# Side chains at the interface of a minibinder and a YbjN domain protein

The target was a bacterial YbjN domain-containing protein, and the sequence used may represent a single domain of it.

Target sequence: MKPLNSTEITKLLERFDDFKGSEVRSVEIISPKEIKITFALQDRARGYDWITLTLLFSDVLDAKLLESNKLGYVDMSDGVSILYENGLFHFALGSYKTDISIKDALLFIVSKNIKYSEGAF

Its partner was a helical minibinder of 65 residues, which started as: ETPHEAMMRAAFNVPFKKEAILEFFRRAIKFYAPESSDEELEAMSETELASLFFKLFREAEEAAQ

A model of the two together, with the target as the first chain:
């Protein structure tokens, strides 16, 4: 998996169109401080081919998660938000502009690290 | 080492097995909220336990500031 540098957040989001229209395929708790989310989405760098993108959140400090049986009902029309503030990544489903507002999301994760991996659809 | 710091260290040492992860969350929740019902915690899903753990963990961290 590749580490996400805070300076690369915008490039990642642009490549995947802010994850708009994606499917949240799974949420897995790997350990108490490590969470993995897999998305199915379109990749601009590959002519909008459908791929899977897996995010691995490490050193998780705060999170609110969804049950697996609710993932299929998530509205992804607003995509995701990824912010970097005070040395922490703030991730949420939906469009959020501040690290404070992210806590209002149906799913959010605050972590010291994010890694990502591309896979087959 | 504070009790909060000990919880962080314990979280990193949990085996990658569902039963161990569930047990960690239940014990950690009882640590932060000793009045918690064992029966309710046993009935909660992994996702519910994780969400409650992180809420309590964050609240404890804020109280220590």
């Amino acid at each position: 998996m590749k580490p996400l540098n805070s300076t690369e957040i915008t490039k990642l989001l642009e490549r995947f169109d802010d994850f708009k229209g994606s499917e949240v395929r799974s949420v897995e708790i790997i350990s108490p401080k490590e969470i993995k989310i897999t998305f199915a989405l379109q990749d601009r760098a590959r002519g909008y081919d459908w791929i899977t993108l897996t995010l691995l959140f490490s050193d998780v400090l705060d999170a609110k998660l969804l049950e697996s049986n609710k993932l299929g009902y998530v509205d992804m029309s607003d995509g995701v938000s990824i912010l970097y503030e005070n040395g922490l990544f703030h991730f949420a489903l939906g469009s959020y502009k501040t690290d404070i507002s992210i806590k209002d999301a149906l799913l959010f994760i605050v972590s010291k690290n994010i890694k990502y991996s591309e896979g087959a659809f | 080492e504070t009790p909060h710091e000990a919880m962080m260290r314990a979280a990193f040492n949990v085996p990658f097995k569902k039963e161990a992860i569930l047990e960690f969350f239940r014990r950690a929740i009882k640590f932060y909220a000793p009045e918690s019902s064992d029966e309710e915690l046993e009935a909660m899903s992994e996702t519910e336990l994780a969400s409650l753990f992180f809420k309590l963990f964050r609240e404890a961290e804020e109280a220590a500031q």

The site consisted mainly of two stretches of strand and loop on the target. One ran from Ile29 to Lys33 and faced the binder's first two helices and the loop between them. The other ran from Asp59 to Glu67, mixed hydrophobic and charged side chains, and lay chiefly against the binder's fourth helix.

All structures here were computed, and every verdict on binding came from a predicted score for the interface, with nothing measured. Each candidate carried one or two substitutions and was compared with the design it was made from, the best so far, which we will call the reference.

## The fourth helix and its partners in the second

The first candidate carried S51N, and it ranked far higher than the starting design. Binder Ser51, in the fourth helix, had made a hydrogen bond to the backbone of target Leu65. Asparagine kept that bond and also packed against target Lys64 and Leu65. Its amide reaches a little farther than a serine hydroxyl, which probably let it cover more surface while still satisfying the backbone. This candidate became the reference.

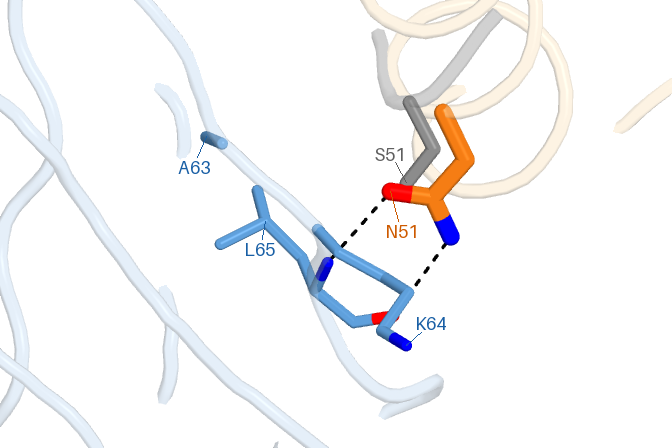
S51N beside target Ala63, Lys64 and Leu65, with the old side chain in gray, the new one in orange and the target's residues in blue. Only one of the repeated predictions is pictured each time, with dashes for its possible hydrogen bonds; the text follows the consensus of the predictions, so the two can differ.

Next came F25L with F54V, a pair that was far inferior by the score. In the reference, binder Phe25 in the second helix rested on target Ile29 and Pro32, while binder Phe54 in the fourth covered target Val60, Leu61, Asp62 and Ala63. With both rings replaced by smaller side chains, the binder could not be placed reliably. Lost hydrophobic packing was a plausible cause, though this candidate could not apportion it between the two positions.

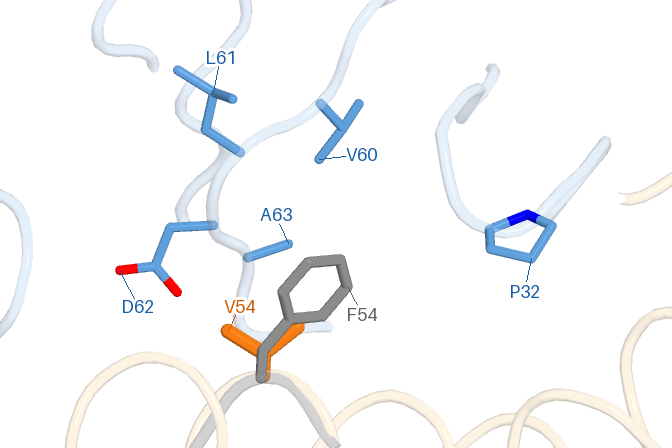
F54V, with the variant laid onto the earlier design's pose, near target Pro32 and Val60 to Ala63.

On its own, F54L ranked far lower than the reference. Leucine still reached target Val60 and Ala63 but gave up Leu61 and Asp62. Elsewhere, binder Ala50 gained a contact with target Ile29, and binder Arg58 came near the like charge of target Lys103. Since leucine is also hydrophobic, the result suggested that this patch called for the breadth of an aromatic ring. Phe54 stayed.

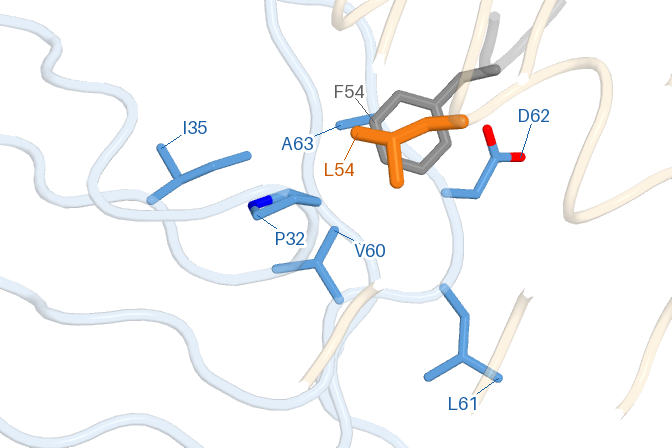
F54L among target Pro32, Ile35 and Val60 to Ala63.

Combining I21W with F54Y left the ranking about where it was. Binder Ile21, in the second helix, had touched only target Ser31, whereas tryptophan spread over Ile29, Ser31 and Pro32 and formed a hydrogen bond to the backbone of Ile30. Binder Tyr54 added a hydrogen bond to the backbone of target Pro32 and kept Val60, Asp62 and Ala63, but lost Leu61. Binder Glu46 also left target Ile29. Gains and losses may have cancelled, or neither substitution may have mattered much. New hydrogen bonds were evidently no guarantee of a higher rank, and the pair was not kept.

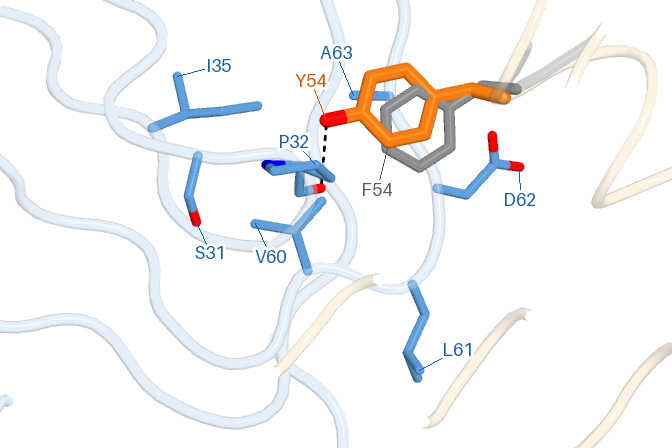
F54Y with target Ser31, Pro32, Ile35 and Val60 to Ala63.

## The loop and the first helix

With F16G, the design was superior by the score. Binder Phe16, in the loop after the first helix, had leaned on target Ser31, while glycine only grazed target Ile30. The contacts did not explain the gain. Glycine can adopt backbone angles that most residues find difficult, so the loop may have settled more comfortably without the ring. Gly16 joined Asn51 in the new reference.

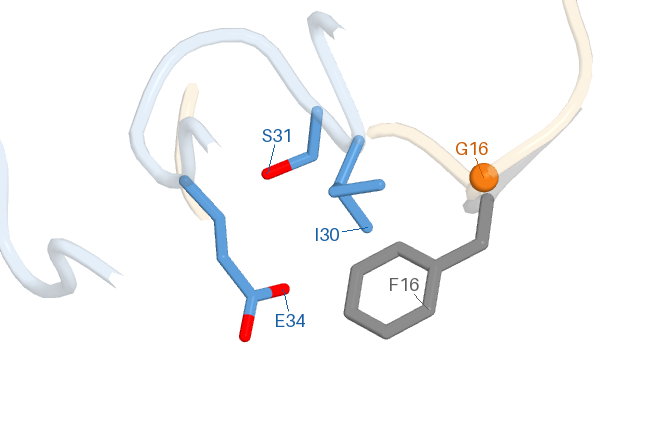
F16G near target Ile30, Ser31 and Glu34.

At the same position, G16P ranked about level with the reference. Proline turned glycine's faint contact with target Ile30 into proper packing, with no clear benefit. Because the most constrained residue did as well as the most flexible, flexibility alone was an unlikely explanation for glycine's advantage. Both are compact and common in turns, which may have mattered more. Glycine was retained.

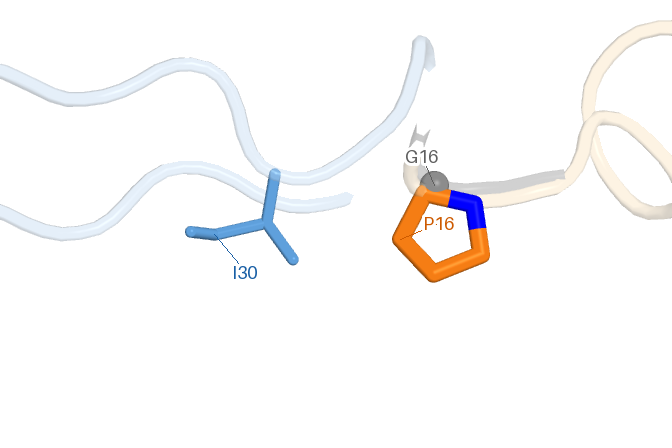
G16P next to target Ile30.

In the first helix, A11L ranked lower. Binder Ala11 had sat against target Lys33, and leucine did the same, but the neighbouring binder Phe12 lost the contact it made with target Asp59 in the reference. The larger side chain found no new partner and may have nudged the helix out of position, so alanine stayed.

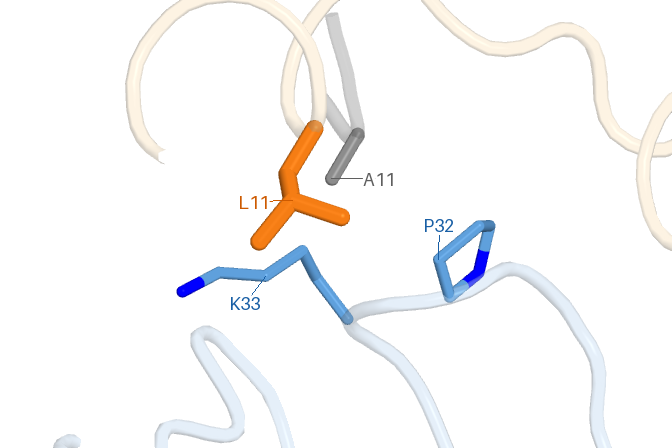
A11L facing target Pro32 and Lys33.

## The fourth helix at target Leu65

The candidate bearing N51Y was far inferior to the reference by the score. Tyrosine lay against target Lys64, as binder Asn51 had, but the hydrogen bond to the backbone of target Leu65 was gone. A tyrosine hydroxyl sits at the far end of a rigid ring and probably overshot that partner. Taken together, the three residues tried here suggested that both features counted: serine offered the bond, tyrosine offered packing, and asparagine, which was kept, offered the two at once.

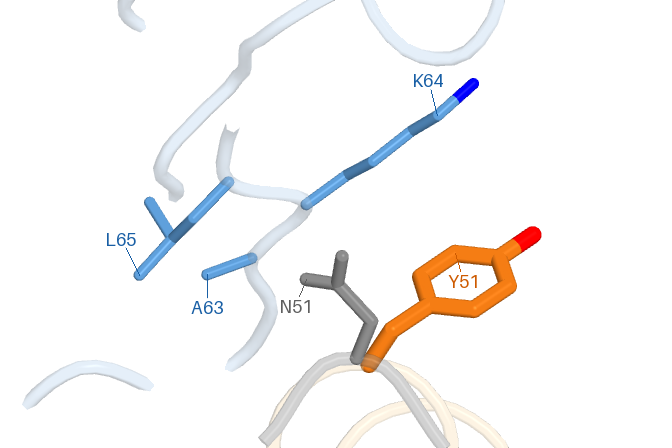
N51Y alongside target Ala63, Lys64 and Leu65.

## Around target Pro32, and across to Glu67

Back in the loop, G16V lowered the ranking. Where binder Gly16 had brushed target Ile30, valine made no consistent contact. The first helix was affected too, as binder Ala11 lost target Lys33 and binder Phe12 lost both Lys33 and Asp59. Valine branches close to the backbone and favors extended conformations, so it may have reshaped a turn that suited glycine and proline. The reference was unchanged.

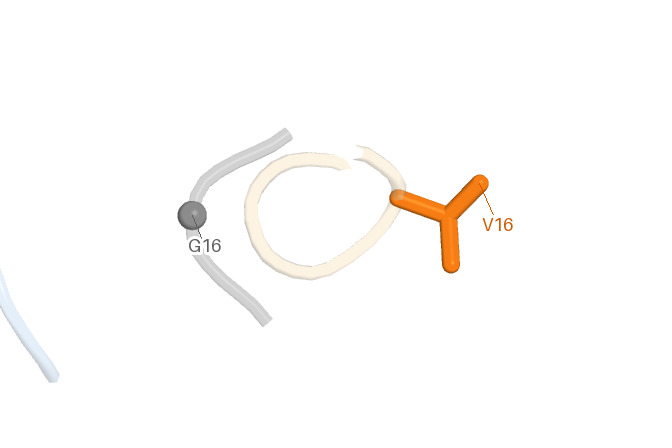
G16V, with the old binder laid onto the new pose and no target residue near enough to be drawn.

A11I proved inferior by the score and was set aside. Isoleucine kept alanine's contact with target Lys33 and added Pro32, yet binder Phe12 again parted from target Asp59. Leucine had brought the same loss, which supported the idea that extra bulk at position 11 disturbed the seating of the first helix.

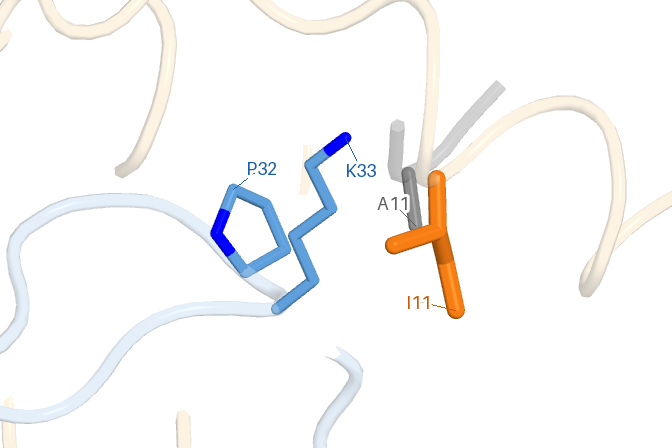
A11I beside target Pro32 and Lys33.

The next candidate, V14Y, ranked below the reference. Binder Val14, in the loop, had packed against target Pro32, and tyrosine touched both Pro32 and Ser31. These contacts did not account for the drop, although a large ring may have been awkward to accommodate in the loop. Valine remained.

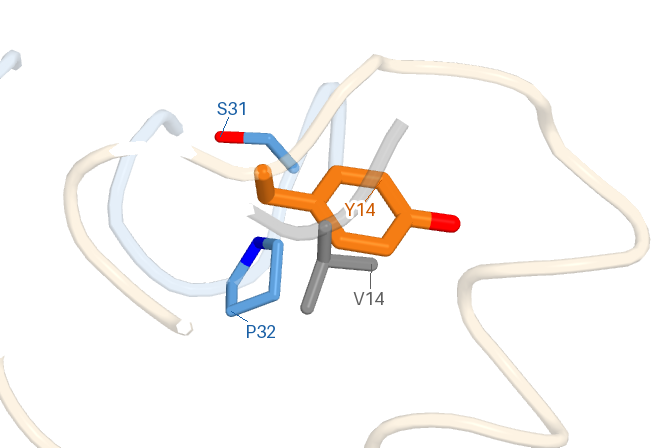
V14Y against target Ser31 and Pro32.

When V14G and T47D were made together, the design ranked far lower. The pair removed the binder valine that met target Pro32 and replaced binder Thr47, which in the fourth helix had nestled against target Leu65, Leu66 and Glu67 and formed a hydrogen bond to Glu67. No dependable arrangement of the complex emerged, so the new contacts were unknown. An aspartate near Glu67 would be expected to repel it, and glycine has no side chain to pack with, but neither effect was tested alone. Both substitutions were dropped.

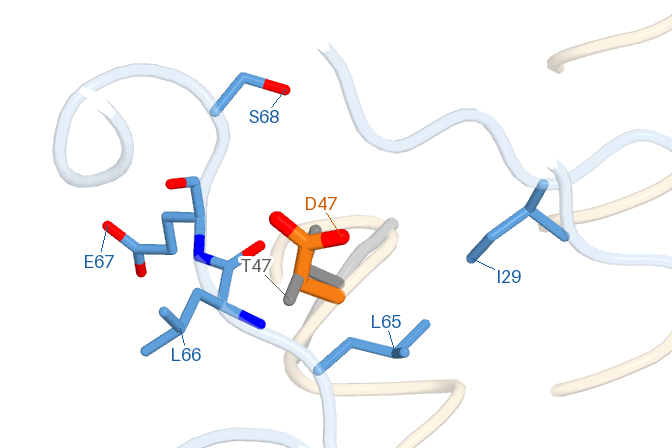
T47D with target Ile29 and Leu65 to Ser68.

## The second helix

By the score, F24I was far inferior. Binder Phe24 had lain against target Pro32, which isoleucine scarcely reached. The first helix changed its contacts as well: binder Ala11 and Phe12 lost target Lys33, and Phe12 lost Asp59, although binder Met8 picked up Lys33. Aromatic rings stack well on proline, and this one may also have held the neighbouring helix in place. Phe24 was retained.

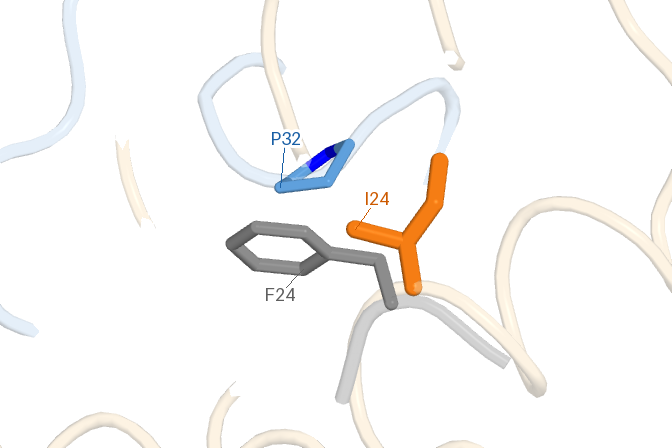
F24I near target Pro32.

One residue along, F25L, now on its own, ranked lower and was not kept. Binder Phe25 had touched target Ile29 and Pro32, whereas leucine held no lasting contact with the target, presumably for lack of reach. The decline was milder than for F25L with F54V. That hinted that valine at position 54 had added to the earlier loss, although the two comparisons used different references.

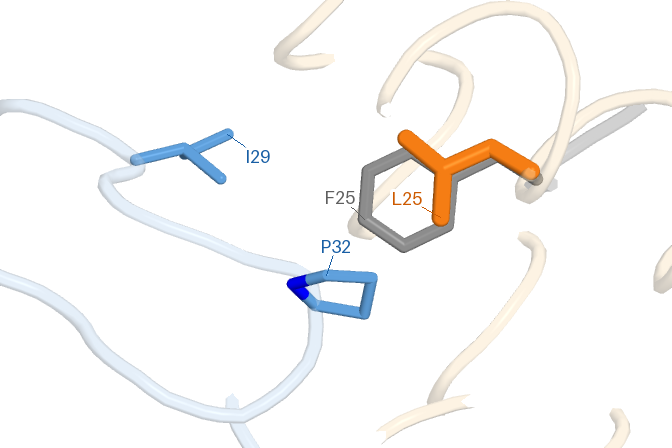
F25L with target Ile29 and Pro32.

## The first and fourth helices

A candidate pairing F12E with F54W ranked higher than the reference. Binder Phe12 had packed against target Lys33 and Asp59. Glutamate kept the Lys33 contact and formed a salt bridge with it, while sitting close to the like charge of Asp59. Binder Trp54 covered the same target residues as phenylalanine, Val60 through Ala63, with a larger ring system. Meanwhile binder Met8 gained target Lys33, and binder Phe25 lost target Ile29. The charge pair, the broader ring or both could have been responsible, since neither substitution was tried alone. Both went into the new reference.

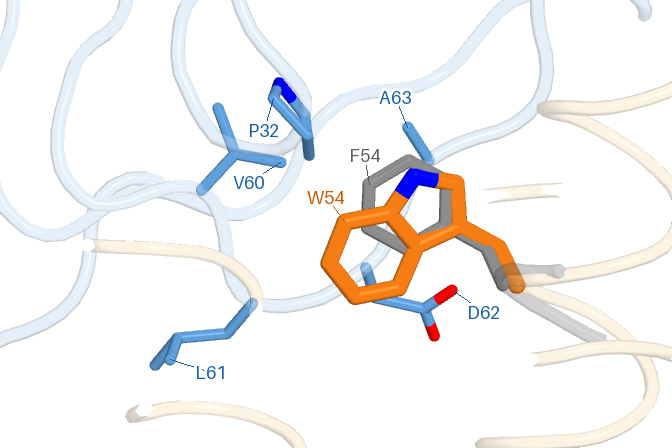
F54W over target Pro32 and Val60 to Ala63.

On this background, A11I was inferior by the score. Isoleucine touched target Lys33 as alanine had, and binder Phe25 recovered target Ile29. However, binder Met8 and Glu12 both lost their packing against Lys33, and the salt bridge disappeared. As before, a larger residue at position 11 seemed to cost its neighbours their contacts, and alanine stayed.

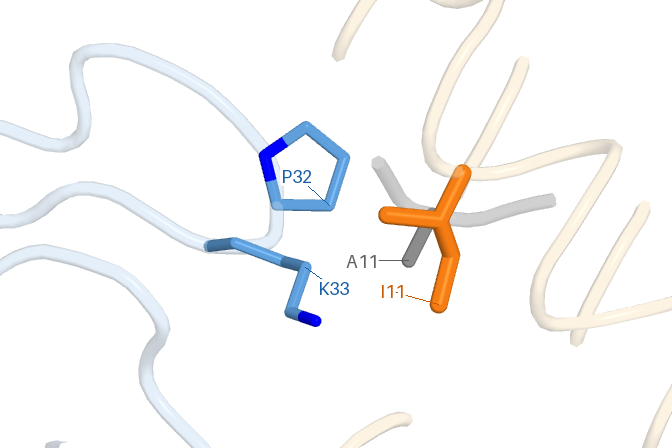
A11I shown with target Pro32 and Lys33.

## What the target asked of a binder

The best design overall carried F12E, F16G, S51N and F54W. It ranked far higher than the start, and its interface was predicted with confidence.

Final sequence: ETPHEAMMRAAENVPGKKEAILEFFRRAIKFYAPESSDEELEAMSETELANLFWKLFREAEEAAQ

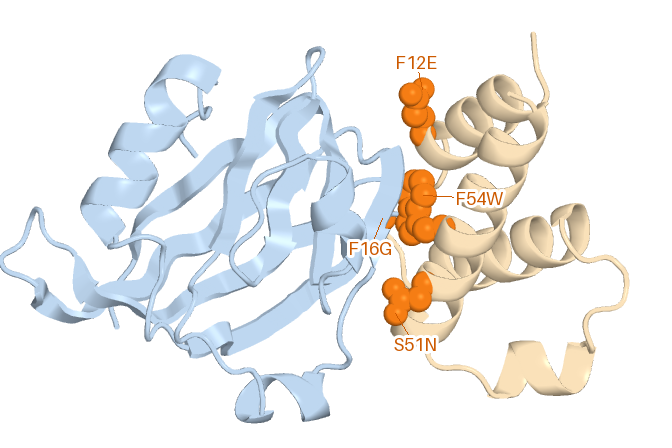
The whole final complex, with the target in pale blue, the binder in pale orange and the side chains that differ from the start as orange spheres.

Along the binder's fourth helix, the predictions favored an aromatic ring at position 54 to span target Val60 to Ala63, and asparagine at 51 to combine packing with a hydrogen bond to the backbone of target Leu65. The best design also kept binder Thr47 against target Glu67 and binder Arg58 paired with target Asp62, though neither was varied alone.

Around target Pro32, they favored phenylalanine at binder positions 24 and 25, especially 24, with valine at 14 and glycine or proline at 16. Facing target Lys33, a small alanine suited binder position 11, while glutamate at 12 was supported only in company with Trp54.

The predictions argued against trading the rings at binder positions 24, 25 or 54 for aliphatic side chains, adding bulk at 11 or 14, placing phenylalanine or valine at 16 or tyrosine at 51, and combining Gly14 with Asp47. A side chain that touched more of the target did not always rank higher, so each substitution was best judged together with what happened to its neighbours.